# Shaping a nanobody against a Catenibacterium SIS domain-containing protein

Target, the SIS domain-containing protein: MKLIQKLIQDIKQANKVYLYAHGDVRSVCYNIQRELQIYDIQTIICDADFNKDYHFLDNDLLIVLSTNGHSFHYNKRVIKRIKESHVDQWLITCNESITLCQNQIIVPLLDEKYSEYIIKYMIDILLLELQN

Starting nanobody, numbered sequentially along its chain: QVQLQESGGGLVQPGGSLRLSCAASGSISSNNYMGWYRQTPGNQRELVATINSEGYTRYADSLKGRFTISRENAENTVYLQMNSLKPEDTAIYYCKYFGPPRDGDEDDYWGQGTQVTVSS

This is the structural model for those sequences.
Amino acid sequence: MKLIQKLIQDIKQANKVYLYAHGDVRSVCYNIQRELQIYDIQTIICDADFNKDYHFLDNDLLIVLSTNGHSFHYNKRVIKRIKESHVDQWLITCNESITLCQNQIIVPLLDEKYSEYIIKYMIDILLLELQN
Amino acid sequence: QVQLQESGGGLVQPGGSLRLSCAASGSISSNNYMGWYRQTPGNQRELVATINSEGYTRYADSLKGRFTISRENAENTVYLQMNSLKPEDTAIYYCKYFGPPRDGDEDDYWGQGTQVTVSS
Repeated sequence: MKLIQKLIQDIKQANKVYLYAHGDVRSVCYNIQRELQIYDIQTIICDADFNKDYHFLDNDLLIVLSTNGHSFHYNKRVIKRIKESHVDQWLITCNESITLCQNQIIVPLLDEKYSEYIIKYMIDILLLELQN
Repeated sequence: QVQLQESGGGLVQPGGSLRLSCAASGSISSNNYMGWYRQTPGNQRELVATINSEGYTRYADSLKGRFTISRENAENTVYLQMNSLKPEDTAIYYCKYFGPPRDGDEDDYWGQGTQVTVSS
């Protein structure tokens, strides 16, 4: 509850919201971009390889989505670039063992096969709260 | 590239009505949203209404059904019917086009704005 409200506040105050995800969960980034566009909140969906040089400003925001962290396990370069960026960061994941961003939301999960669905559902709830 | 042509603004008395139009031209995607936003001096631009290519609409809560957005897909034109106008509706009204979500920057465009003034 408190973390979700903090994330909503950070989104509303951000200059630009950068969205990063790899694999199937990237579809959630597109849903987020559409909803933020409606509220005139600028969004940038980062390339899947996280290779582009994103010149983050002080009040930009980076939101990272990962179901179980497998993409991070195989790509240490992306982890390093995220950790070395000087931008406020959020990670939303089902894997409580990941420590990557300053702020993290761990979505409870009983079975890994549902991780994508649970993250999509949590994001839908968050987006409904933006309307208020 | 997308160009937006707004029209229909003007001066109207309280309680009156206006109908705004916005025609989109250029590289129009089949899966797009269009909408109306408004802005008064010194304030942030705020949502009025959006409509997608399938006719699904969303309105700012504060408008309480006084405004209706509609769409003519054959002409890529959206309309905003504004009824029971109040002085606080005085603003510059902007049309916005935004295409499908995509990697990188948003694919959106703004019109030049049309002034609506509600005064006796």

All structures and binding effects described here are computed predictions, untested by experiment.

## CDR contacts along the target helix

Trial 1. Binder Phe98, in CDR3, rests against target Gln37 and Ile38, while binder Arg102 hydrogen-bonds through its backbone to target Gln33. What does F98L/R102N do?

Result: It scores far below the incumbent, still the starting design, and yields no reliable binding geometry. Leucine may cover the helix less well, but either mutation could be responsible.

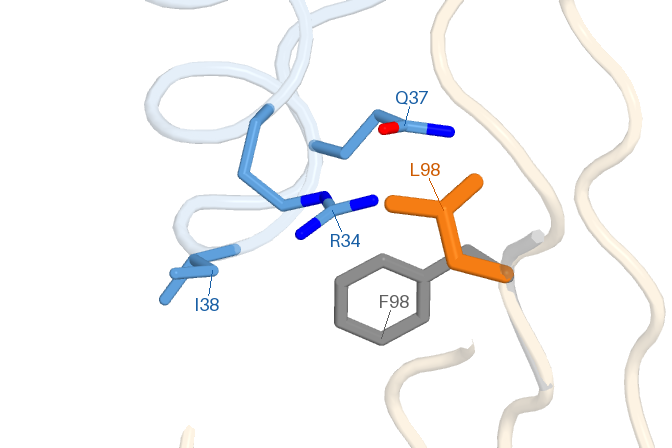
F98L on the incumbent's pose near Arg34, Gln37 and Ile38, with the old side chain gray, the new one orange and target residues blue. The close-ups each come from a single predicted structure, whose polar contacts are dashed; the text goes by what most predictions agree on, which may be fewer bonds.

Trial 2. Binder Tyr33, in CDR1, lies against target Arg34. How does the larger ring of Y33W fare?

Result: The mutation is predicted to destabilize the complex greatly, leaving its arrangement uncertain. The indole may be too bulky here.

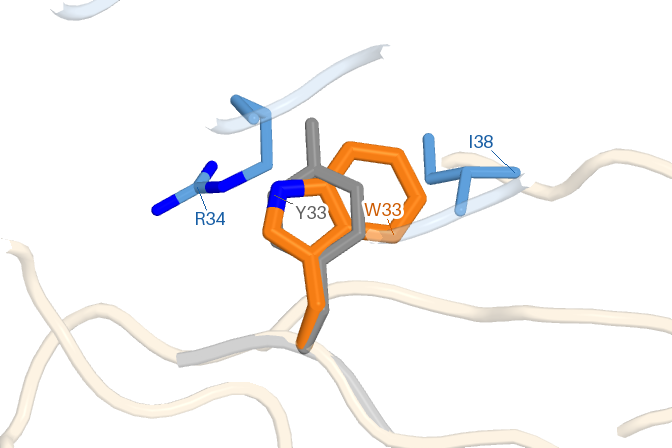
Y33W on the incumbent's pose, beside target Arg34 and Ile38.

Trial 3. Binder Pro100 only grazes target Arg34. What follows from P100W?

Result: The variant scores far below the incumbent and has no dependable placement. Proline restricts the backbone, so it may shape CDR3 despite making little contact.

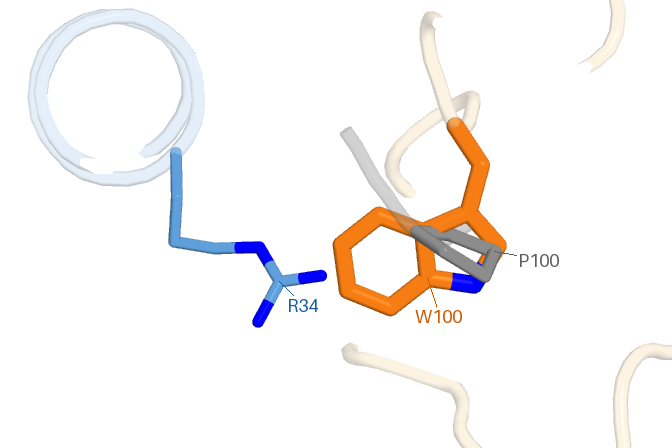
P100W on the incumbent's pose, beside target Arg34.

Trial 4. Binder Arg58, in CDR2, forms a salt bridge with target Glu35 and leans on Ile38. Binder Gly99 makes a backbone hydrogen bond to target Arg34. How does R58N/G99Y compare?

Result: Predicted stability drops sharply, with no clear docking. Losing the charge pair and crowding the glycine site are both plausible causes.

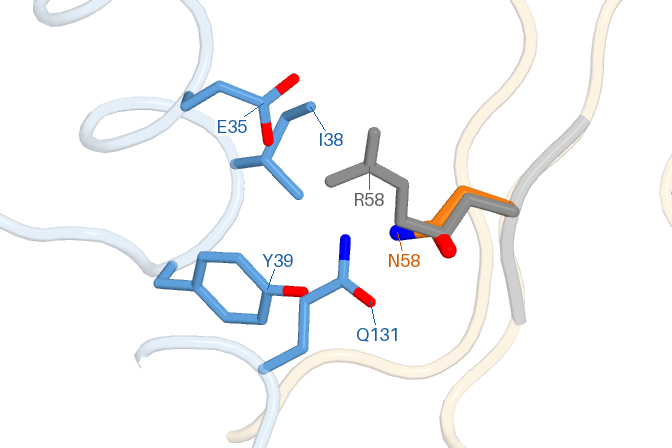
R58N on the incumbent's pose, with target Glu35, Ile38 and Tyr39.

Trial 5. Binder Pro101 sits against target Tyr30 and Arg34, and binder Phe98 against target Gln37 and Ile38. What happens with F98Y/P101W?

Result: This pair scores far below the incumbent, and its position on the target is unresolved. Both side chains grow, perhaps beyond the available space.

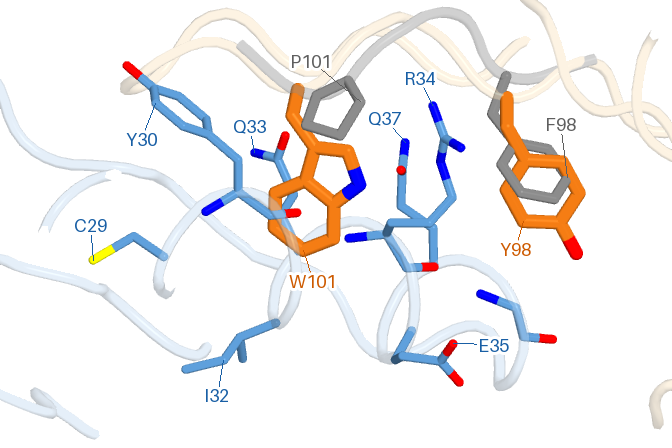
F98Y/P101W on the incumbent's pose, with target Tyr30, Arg34, Gln37 and Ile38.

## The CDR3 tip and the target strand

Trial 6. Binder Asp103 forms a salt bridge with target Arg26, and both touches and hydrogen-bonds to Tyr30, which binder Pro101 also contacts. What does P101Y/D103N do?

Result: It is predicted to destabilize the complex severely, and no trustworthy arrangement emerges. The loop loses a rigid residue and a charge together, and either might matter.

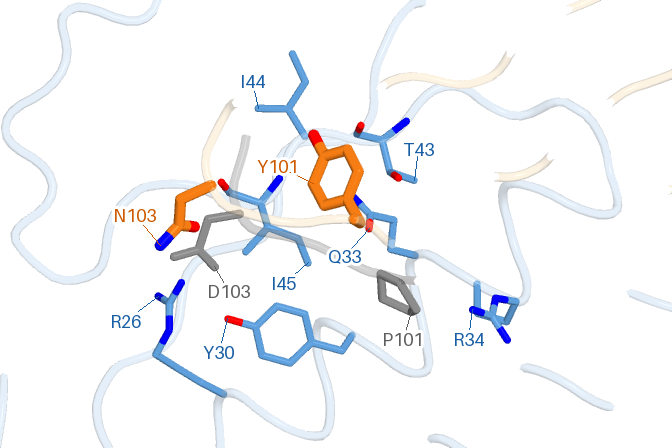
P101Y/D103N on the incumbent's pose, with target Arg26, Tyr30 and Arg34.

Trial 7. Binder Asp103 pairs with target Arg26 and contacts Tyr30, while binder Asp105 skims target Gln33, Thr43 and Ile44. How does D103E/D105A fare?

Result: It scores far above the incumbent and replaces it. Glu103 keeps the salt bridge and trades target Tyr30 for Asp47, while Ala105 remains a glancing contact. Binder Glu106 loses its contact with target Gln42 and its bond to the Thr43 side chain. A longer reach to Arg26, or less negative charge on the loop, could explain the gain.

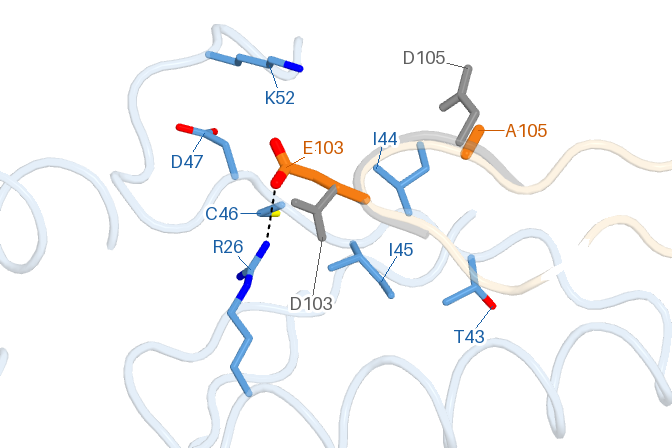
D103E/D105A with target Arg26, Thr43, Ile44 and Asp47.

Trial 8. Binder Ala105 makes only faint contact with target Gln33, Thr43 and Ile44. What does A105N change?

Result: The variant scores below the incumbent, although Asn105 now rests on target Ile44. A polar amide may lose water there without finding a hydrogen-bond partner.

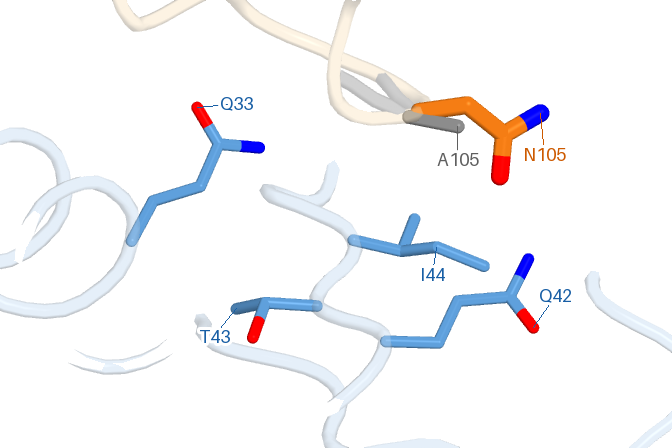
A105N with target Gln33, Thr43 and Ile44.

Trial 9. Binder Arg102 holds target Gln33 through a backbone hydrogen bond. What is the effect of R102Y?

Result: A large destabilization is predicted, with no reliable docking. A backbone contact does not explain this dependence on the side chain.

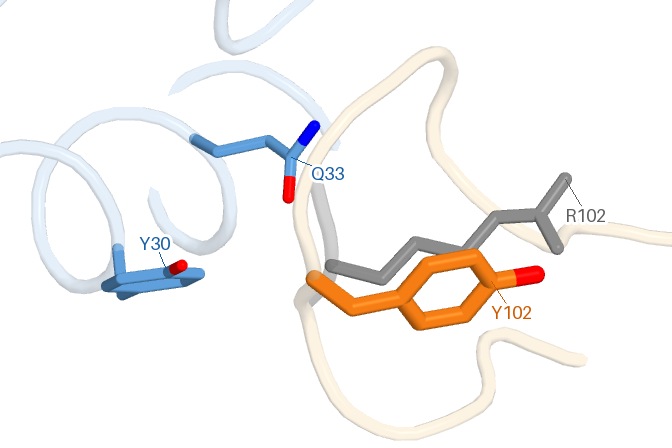
R102Y with target Tyr30 and Gln33.

Trial 10. Binder Glu106 lies against target Gln33, Gln37 and Thr43, hydrogen-bonding to the Thr43 backbone. How does E106V compare?

Result: It is predicted to stabilize the complex and becomes the incumbent. Val106 retains only the contacts with target Gln33 and Gln37. Binder Arg58 also slips off target Ile38, and binder Gly99 loses its bond to target Arg34. A compact nonpolar group probably costs less to bury than a carboxylate.

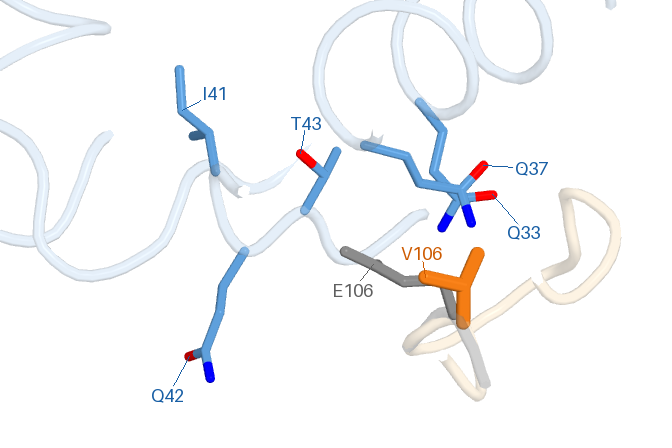
E106V with target Gln33, Gln37 and Thr43.

## Around target Ile38 and Asp40

Trial 11. Binder Thr50, in CDR2, just brushes target Ile38. Binder Asp108, in CDR3, hydrogen-bonds to target Gln37 but lies near the like-charged Asp40. What does T50V/D108F do?

Result: The pair scores above the incumbent and is carried forward. Val50 settles on target Ile38, and Phe108 on target Gln42. In the binder framework, Tyr37 gains contact with target Ile38 and Asp40, and Leu47 with target Tyr39, while binder Gly99 loses a backbone bond to target Gln37. Better nonpolar packing and relief of repulsion may both contribute.

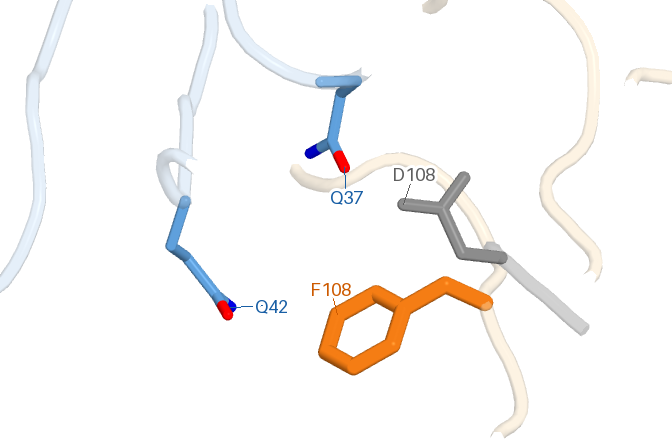
D108F with target Gln37 and Gln42.

## CDR3 backbone contacts and their neighbors

Trial 12. Binder Gly104 makes backbone hydrogen bonds to target Gln33 and the Ile45 main chain, and binder Pro101 rests on target Tyr30 and Arg34. What follows from P101Q/G104I?

Result: The variant scores far below the incumbent, with its placement in doubt. Proline and glycine have unusual backbone preferences, so replacing either could distort the loop.

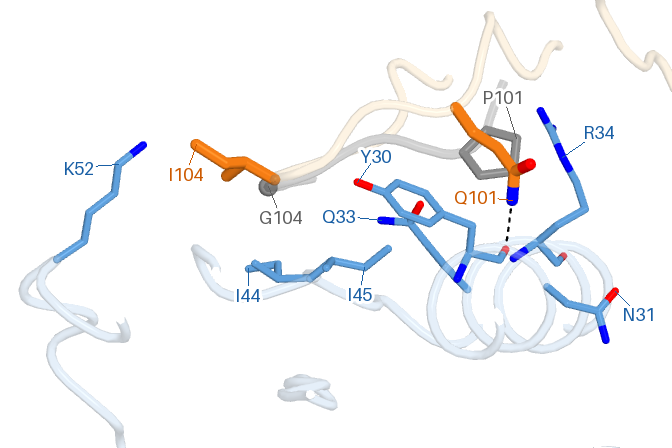
P101Q/G104I on the incumbent's pose, with target Tyr30, Arg34, Ile44 and Ile45.

Trial 13. Binder Arg102 still bonds to target Gln33 through its backbone. How does the charge reversal R102D fare?

Result: It is predicted to destabilize the complex, though the bond survives. The contacts offer no explanation. Since tyrosine also scores lower here, arginine's charge or flexibility may support the loop.

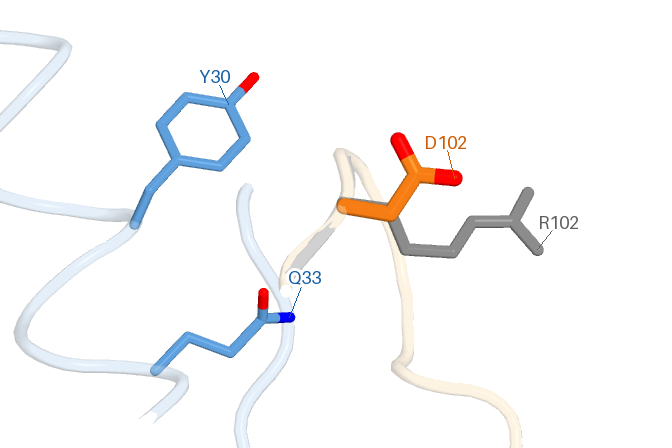
R102D with target Tyr30 and Gln33.

Trial 14. Binder Gly104 bonds to target Gln33 and Ile45, and binder Phe108 lies on target Gln42. What does G104A/F108M do?

Result: It scores below the incumbent. Ala104 preserves the backbone bonds, but Met108 leaves target Gln42 and only grazes Gln37 and Asp40. Lost ring packing is a plausible cause, although the added methyl at 104 could also carry a cost.

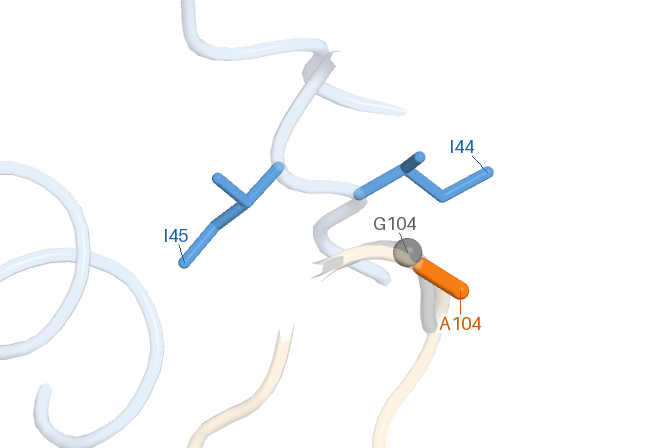
G104A with target Ile44 and Ile45.

Trial 15. Binder Arg58 now pairs with target Glu35, touches Ile38 and hydrogen-bonds to Tyr39, while binder Gly104 bonds to target Gln33 and Ile45. How does R58T/G104R compare?

Result: Predicted stability falls steeply. Thr58 keeps only the Ile38 contact, and binder Lys96 loses a hydrogen bond to target Gln37. Arg104 retains the backbone bonds but presses against positively charged target Lys52. The missing salt bridge and the new repulsion may each play a part.

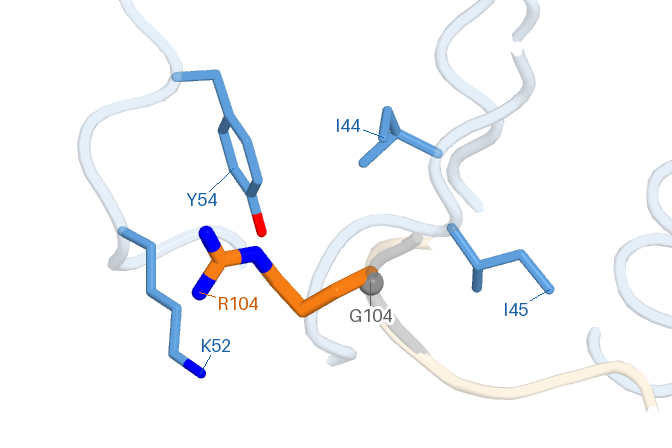
G104R with target Ile44, Ile45 and Lys52.

## What this target wants from a binder

The best design carries T50V/D103E/D105A/E106V/D108F. It scores far above the starting nanobody, with a confidently predicted interface.

Final sequence: QVQLQESGGGLVQPGGSLRLSCAASGSISSNNYMGWYRQTPGNQRELVAVINSEGYTRYADSLKGRFTISRENAENTVYLQMNSLKPEDTAIYYCKYFGPPREGAVDFYWGQGTQVTVSS

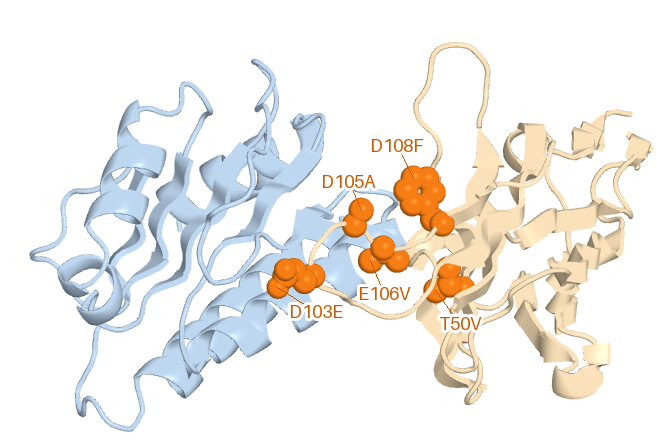
The final complex, with the target pale blue, the binder pale orange and the mutated side chains as orange spheres.

The predictions favor a largely nonpolar cradle for target Ile38, formed by binder Tyr37, Leu47, Val50 and Phe98. Complementary charges flank it, with binder Arg58 meeting target Glu35 and binder Lys96 meeting target Asp40. Binder Tyr33 and Pro101 cover target Arg34.

Farther along CDR3, the favored pattern is Glu103 facing target Arg26, Gly104 pairing its backbone with target Ile45, a small Ala105, nonpolar Val106 against target Gln33 and Gln37, and aromatic Phe108 on target Gln42. Several of these preferences come from paired mutations, so their individual contributions remain uncertain.

The predictions argue against tryptophan at binder position 33 and against replacing Pro100, Pro101, Arg102 or Gly104. They also suggest avoiding an acid at 106 or beside target Asp40, and a positive charge beside target Lys52.